# A nanobody against a Phytophthora ABM domain-containing protein

A glutamate sits on a strand of the target, its negative charge flanked in sequence by a leucine and an isoleucine. That strand and a nearby helical stretch form the site on this ABM domain-containing protein from Phytophthora. Every structure here is computed, and every verdict on binding is a prediction drawn from a modelled interface, with nothing measured.

Target sequence: MVYTLVVHLHTKEGKDIEEKVHNKLIEASQTYMKDAEVIGWHVMQDHVDTRKWTIVERYERQSSLEIHQANPYYAEFGVYMGALLDQPLEIYQFNELDTSKPVHVE

Starting nanobody: EVQVVESGGGLVQPGGSLRLSCAASGFPSSDSIYEIGWYRQAPGNQHERVAIITSDGKAYYPDSVKGRFTISRDNAKNTGYLQMNSLKSEDTAVYYCATYIQLGPHRFRYYWGQGTQVTVSS

The two are predicted to dock like this:
């Protein structure tokens, strides 16, 4: 079952910080999409509040997180982003529903 | 306000010891520390995980530090410790604490400390 993380970030104020976060998130997506068992690593900014960002991370299974966390980039990203955030990463964990098959709703 | 603060870094001679602390504060008692990890980066090197302690109290180490480093946690104080013994010049690095705090069965907050310098030099 696809295992999905939704991660929310809140950044410090400043145009230079916004630009750094923007570019670092793009680099992270490009980096992690090369990793085994990563189905998606989508980065986005709130359409109104420029200090709010969201990552949707999709993995083949829950154990795929071990591979993701073993990438040396993982700690580099954490340290870099930690200096740019004014709140911790907020992480929600989900089993992603399989929408590829028909269902009956009563 | 939630804070994760590292302390205990410094200058030490080869063969010496240091104890790093990672103190988490400012979260309600209904939340708990799920996992504590210690990472290091020497100049010009990639980051390396040197210790992790899980919610069940089990600890894991890479061969580079196994037998010399001991991670522990004091849940009453919301603090993790890294006891570093028999230090070598290769251990010179900035050490970072990363802490997973669990708010619910599927909801977490993940904090990275600012880093503390450890220098092993004669």

Residues are numbered sequentially along each chain, without an antibody numbering scheme. At the start, the binder's CDR3 loop runs beside the target strand, making backbone hydrogen bonds with Leu89, Ile91 and Gln93, while binder framework residues rest on the helical stretch. Each step alters the running best, which is initially this starting design.

## CDR3 along the target strand

Step 1. What happens with Phe108Ile, in the binder's CDR3?

Result: The variant is far less likely to bind, by the model. Phe108 pairs its backbone with target Ile91 and lies against target Gln93, but with isoleucine the complex cannot be placed reliably. A side chain that branches next to the backbone may fit poorly here.

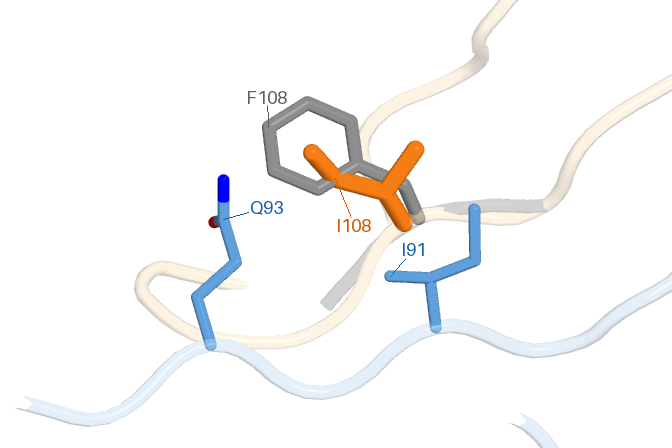
Phe108Ile near target Ile91 and Gln93, with the old side chain in gray, the new one in orange and target residues in blue. Only one of the repeated predictions is pictured each time, with dashes for its possible hydrogen bonds; some don't hold up in repeat predictions, and the text doesn't count them.

Step 2. How does the charge reversal Arg107Asp fare?

Result: It is predicted to be very harmful. Binder Arg107 forms a salt bridge with target Glu90, and both touches and hydrogen-bonds to target Tyr92. Aspartate yields no dependable arrangement, plausibly because it is too short for those contacts and repels Glu90.

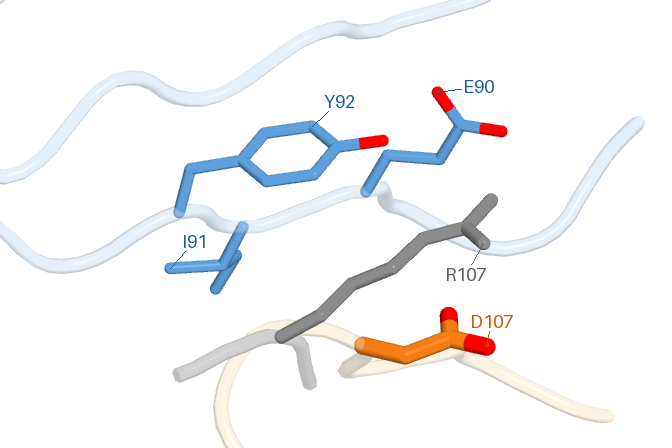
Arg107Asp beside target Glu90, Ile91 and Tyr92.

Step 3. What does removing a hydroxyl with Tyr110Phe do?

Result: It is predicted to be harmless, with no gain, so the starting design stays. Phenylalanine keeps the backbone hydrogen bond and packing with target Leu89. Its contact with target Tyr74 disappears, as does the packing of binder His106 against target Gln93, apparently at little cost.

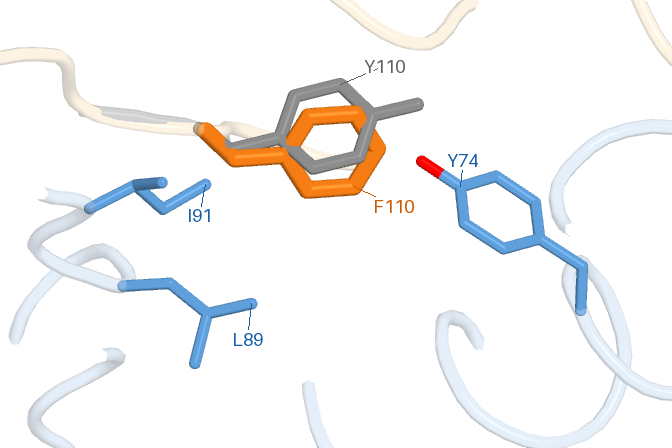
Tyr110Phe among target Tyr74, Leu89 and Ile91.

## The CDR3 stretch facing target Glu90 to Gln93

Step 4. What comes of His106Asn, which trades a ring for a small amide?

Result: This design is more likely to bind, by the model, and becomes the running best. Like histidine, asparagine rests against target Gln93 and pairs with it backbone to backbone. Its side chain also hydrogen-bonds to the Gln93 backbone, which probably accounts for the gain.

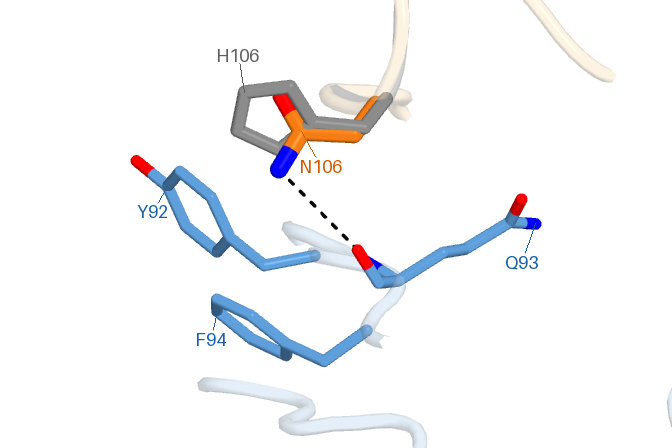
His106Asn with target Tyr92, Gln93 and Phe94.

Step 5. What about Arg107Met, which is long but uncharged?

Result: The substitution is predicted to be strongly harmful. Methionine still lies against target Tyr92, but loses the hydrogen bond to it and the salt bridge to target Glu90. Length alone seems a poor replacement for arginine's charged tip.

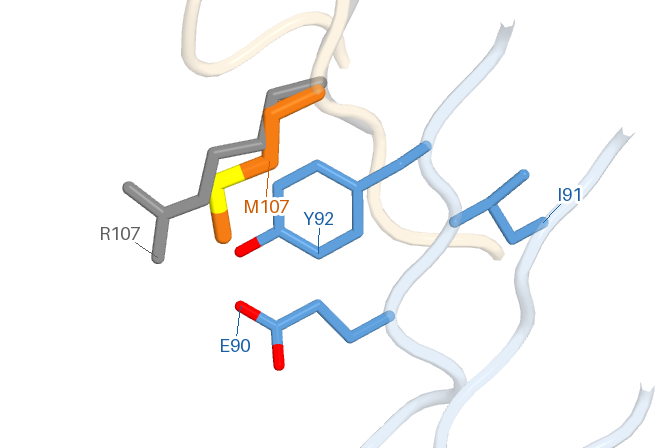
Arg107Met next to target Glu90, Ile91 and Tyr92.

Step 6. How does methionine do one position earlier, as Asn106Met?

Result: By the model, the variant is much less likely to bind. Backbone pairing with target Gln93 survives, but the side-chain hydrogen bond goes and the packing shifts to target Phe94. A new salt bridge between binder Arg49 and target Glu66 evidently does not compensate.

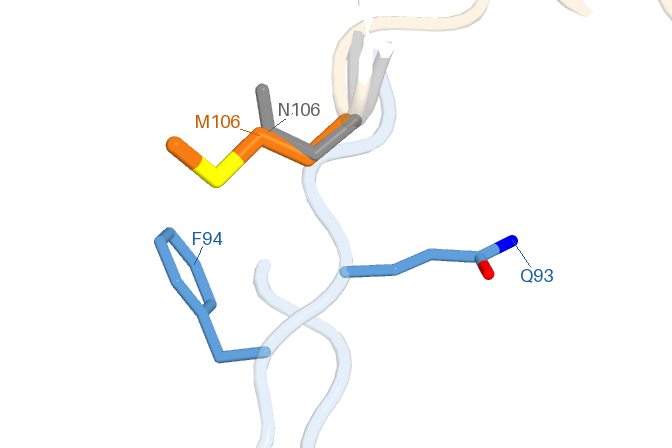
Asn106Met beside target Gln93 and Phe94.

Step 7. What if Asn106Lys puts a positive charge there?

Result: This is predicted to be very harmful. Asparagine's hold on target Gln93 gives way to a complex too uncertain to read. Lysine can donate hydrogen bonds, but may be too long and flexible to reach the same backbone group.

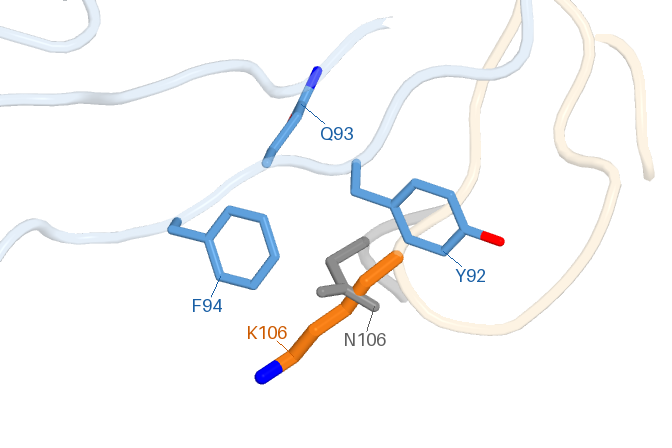
Asn106Lys laid onto the earlier design's pose, with target Tyr92, Gln93 and Phe94.

Step 8. Where does the hydrophobic substitution Arg107Leu lead?

Result: It leaves the nanobody less likely to bind, by the model. Leucine touches target Glu90 and Tyr92 but makes neither of arginine's polar interactions. Packing against both residues may be why it costs less than methionine.

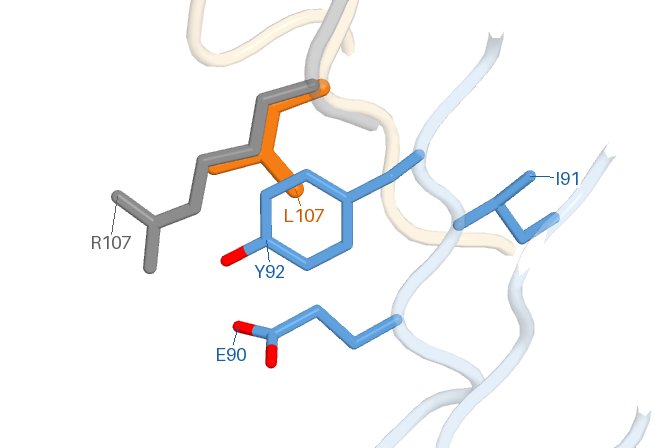
Arg107Leu alongside target Glu90, Ile91 and Tyr92.

Step 9. And Arg107Thr, with a small polar side chain?

Result: It is predicted to be severely harmful, and no trustworthy binding geometry emerges. Threonine presumably lacks both the reach and the charge with which arginine engages target Glu90 and Tyr92.

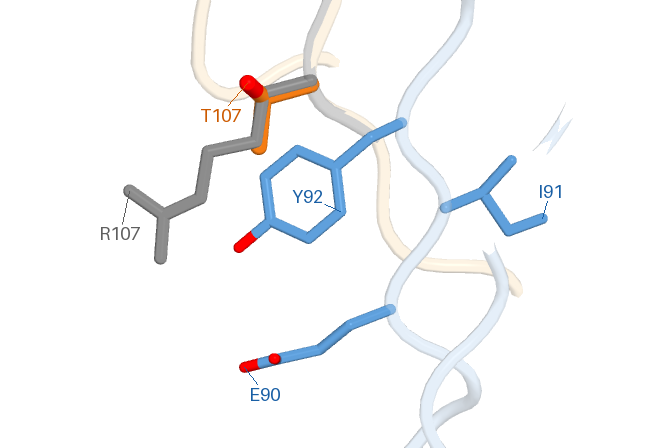
Arg107Thr near target Glu90, Ile91 and Tyr92.

Step 10. What follows when Asn106Ala trims the side chain to a methyl group?

Result: The design is far less likely to bind, by the model, and its placement on the target is uncertain. Alanine cannot make asparagine's side-chain hydrogen bond to target Gln93, suggesting that small size is not enough here.

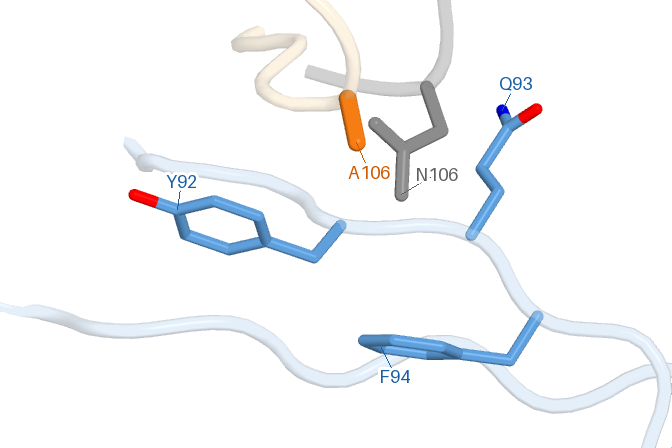
Asn106Ala superimposed on the earlier design's pose, near target Tyr92, Gln93 and Phe94.

Step 11. How does Phe108Gln, an amide in place of an aromatic ring, compare?

Result: It is predicted to be harmful. Glutamine retains the backbone bond to target Ile91 and the contact with target Gln93. Elsewhere, binder Tyr100 gains a hydrogen bond to target Tyr74, while binder Asn106 loses its side-chain bond to Gln93. The ring may therefore help position the neighbouring loop.

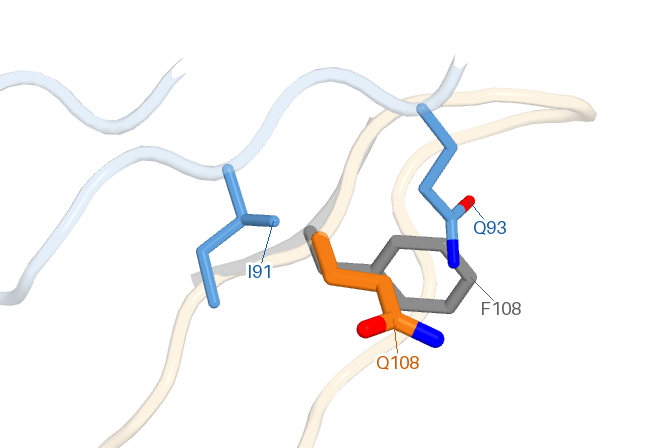
Phe108Gln with target Ile91 and Gln93.

Step 12. What is the effect of Asn106Leu, similar in shape but nonpolar?

Result: The change is predicted to be highly harmful, leaving no reliable picture of the complex. Leucine has no amide to offer the backbone of target Gln93, so asparagine's advantage probably lies in its polar group more than its outline.

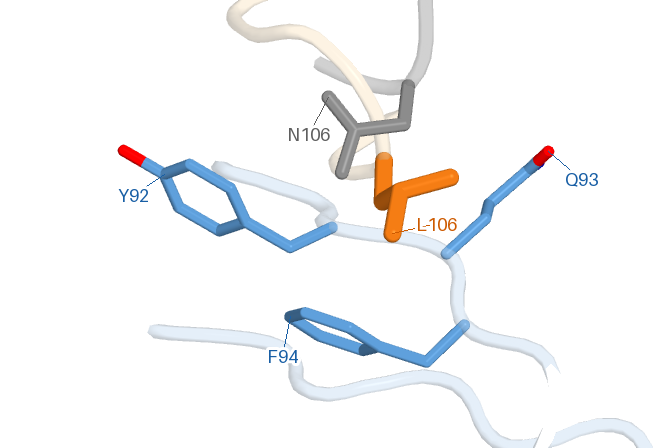
Asn106Leu overlaid on the earlier design's pose, beside target Tyr92, Gln93 and Phe94.

## The CDR3 stretch around target Pro88 and Leu89

Step 13. What does Arg109Leu do as it removes a charge?

Result: It is predicted to be helpful and joins Asn106 in the running best. Before this step, binder Arg109 touches target Pro88 and forms a salt bridge with target Glu90. Leucine packs against both, and binder Arg107 gains packing on Glu90, although Asn106 loses its backbone pairing with target Gln93. With Arg107 already meeting the charge, a nonpolar neighbour may serve better than a second arginine.

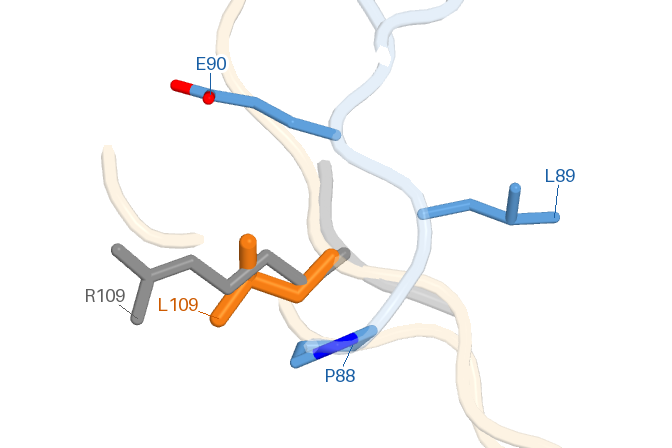
Arg109Leu beside target Pro88, Leu89 and Glu90.

Step 14. What happens when Tyr110Leu replaces the next side chain?

Result: The variant is more likely to bind, by the model, and is carried forward. In the preceding design, Tyr110 touches target Tyr74, Leu89 and Ile91 and hydrogen-bonds to Tyr74. Leucine gives up Tyr74 but keeps the other two contacts and the backbone bond to Leu89.

Binder Asn106 regains backbone pairing with target Gln93 while ceasing to pack against it, and binder Arg107 loses its packing on target Glu90. The smaller side chain may let the strands align more comfortably.

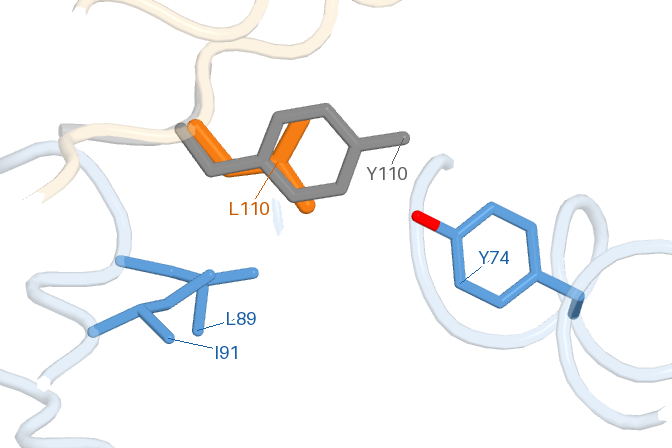
Tyr110Leu among target Tyr74, Leu89 and Ile91.

Step 15. How does the combination Phe108Val/Leu109Ile/Tyr111Asp fare?

Result: It is predicted to be harmful and is not kept. Val108 holds the backbone bond to target Ile91 but no longer reaches target Gln93. Ile109 still touches target Pro88 and Glu90, and Asp111 still touches Pro88. Binder Val2 gains contact with Pro88, while binder Leu110 stops packing against target Leu89. No single substitution can be blamed, since all three arrive together.

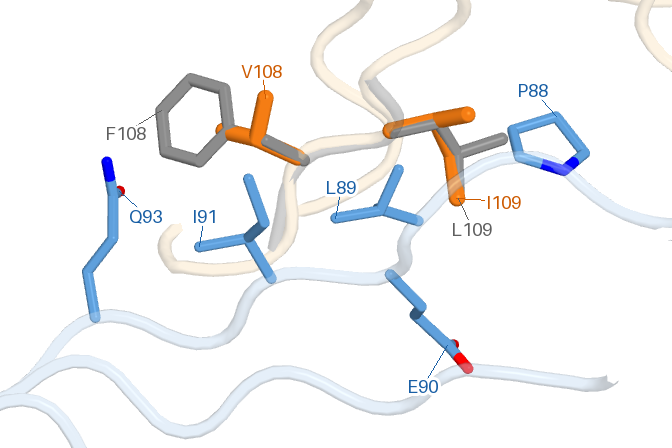
Phe108Val/Leu109Ile with target Pro88, Leu89, Glu90, Ile91 and Gln93.

## CDR2 and the base of CDR3

Step 16. What comes of Thr54Arg/Ala59Thr/Tyr100Leu, two substitutions in CDR2 and one in CDR3?

Result: Together they are predicted to be helpful, giving a new running best. Thr54 has no stable target contact, and Arg54 only grazes target Gln69. Position 59 makes no lasting contact in either form. Tyr100 rests on target Ile91, which Leu100 merely brushes, and binder Arg49 now meets target Ala70. These contacts do not clearly explain the gain, and the credit belongs to the set.

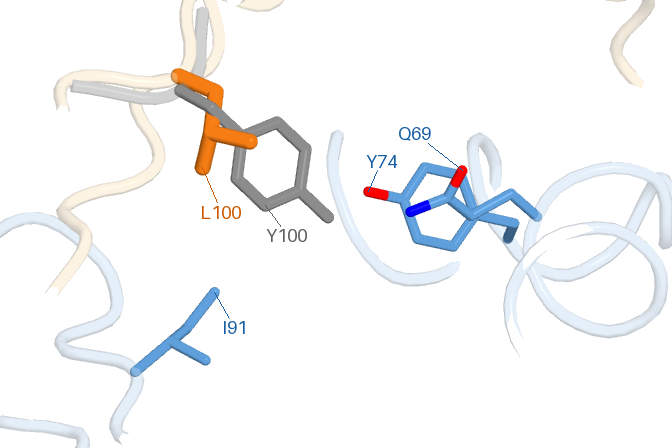
Tyr100Leu with target Gln69, Tyr74 and Ile91.

## The whole interface

The best design overall comes from step 16 and carries Thr54Arg/Ala59Thr/Tyr100Leu/His106Asn/Arg109Leu/Tyr110Leu. By the model, it is far more likely to bind than the start, and its interface is predicted with confidence.

Final sequence: EVQVVESGGGLVQPGGSLRLSCAASGFPSSDSIYEIGWYRQAPGNQHERVAIIRSDGKTYYPDSVKGRFTISRDNAKNTGYLQMNSLKSEDTAVYYCATLIQLGPNRFLLYWGQGTQVTVSS

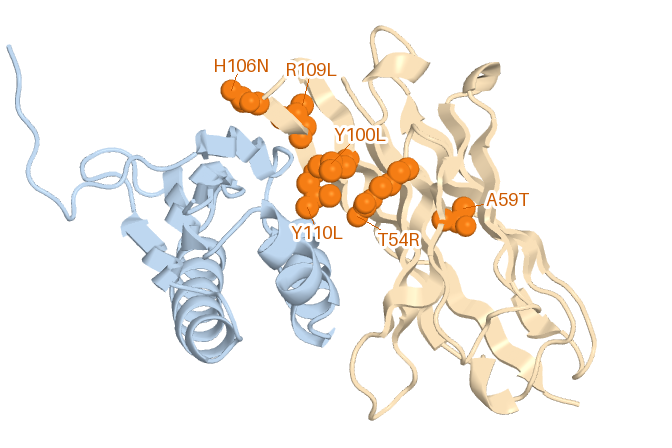
The final complex, with the target in pale blue, the binder in pale orange and side chains that differ from the start as orange spheres.

The predictions favor a CDR3 that pairs with the target strand, with the backbones of binder positions 106, 108 and 110 bonded to target Gln93, Ile91 and Leu89. Asparagine is preferred at 106, although its side-chain hydrogen bond is not evident in the final complex. Position 107 calls for arginine to engage target Glu90 and Tyr92, and 108 does best with phenylalanine against Gln93. Leucines suit 109, over target Pro88 and Glu90, and 110, over Leu89 and Ile91.

Binder Tyr111 also covers target Pro88, while framework residues Tyr39, Gln46, His47, Arg49, Tyr96 and Trp112 meet the helical stretch. The framework is never varied, so its preferences remain untested. The predictions argue against acidic or neutral replacements at 107, nonpolar residues or lysine at 106, and isoleucine or glutamine in place of the ring at 108.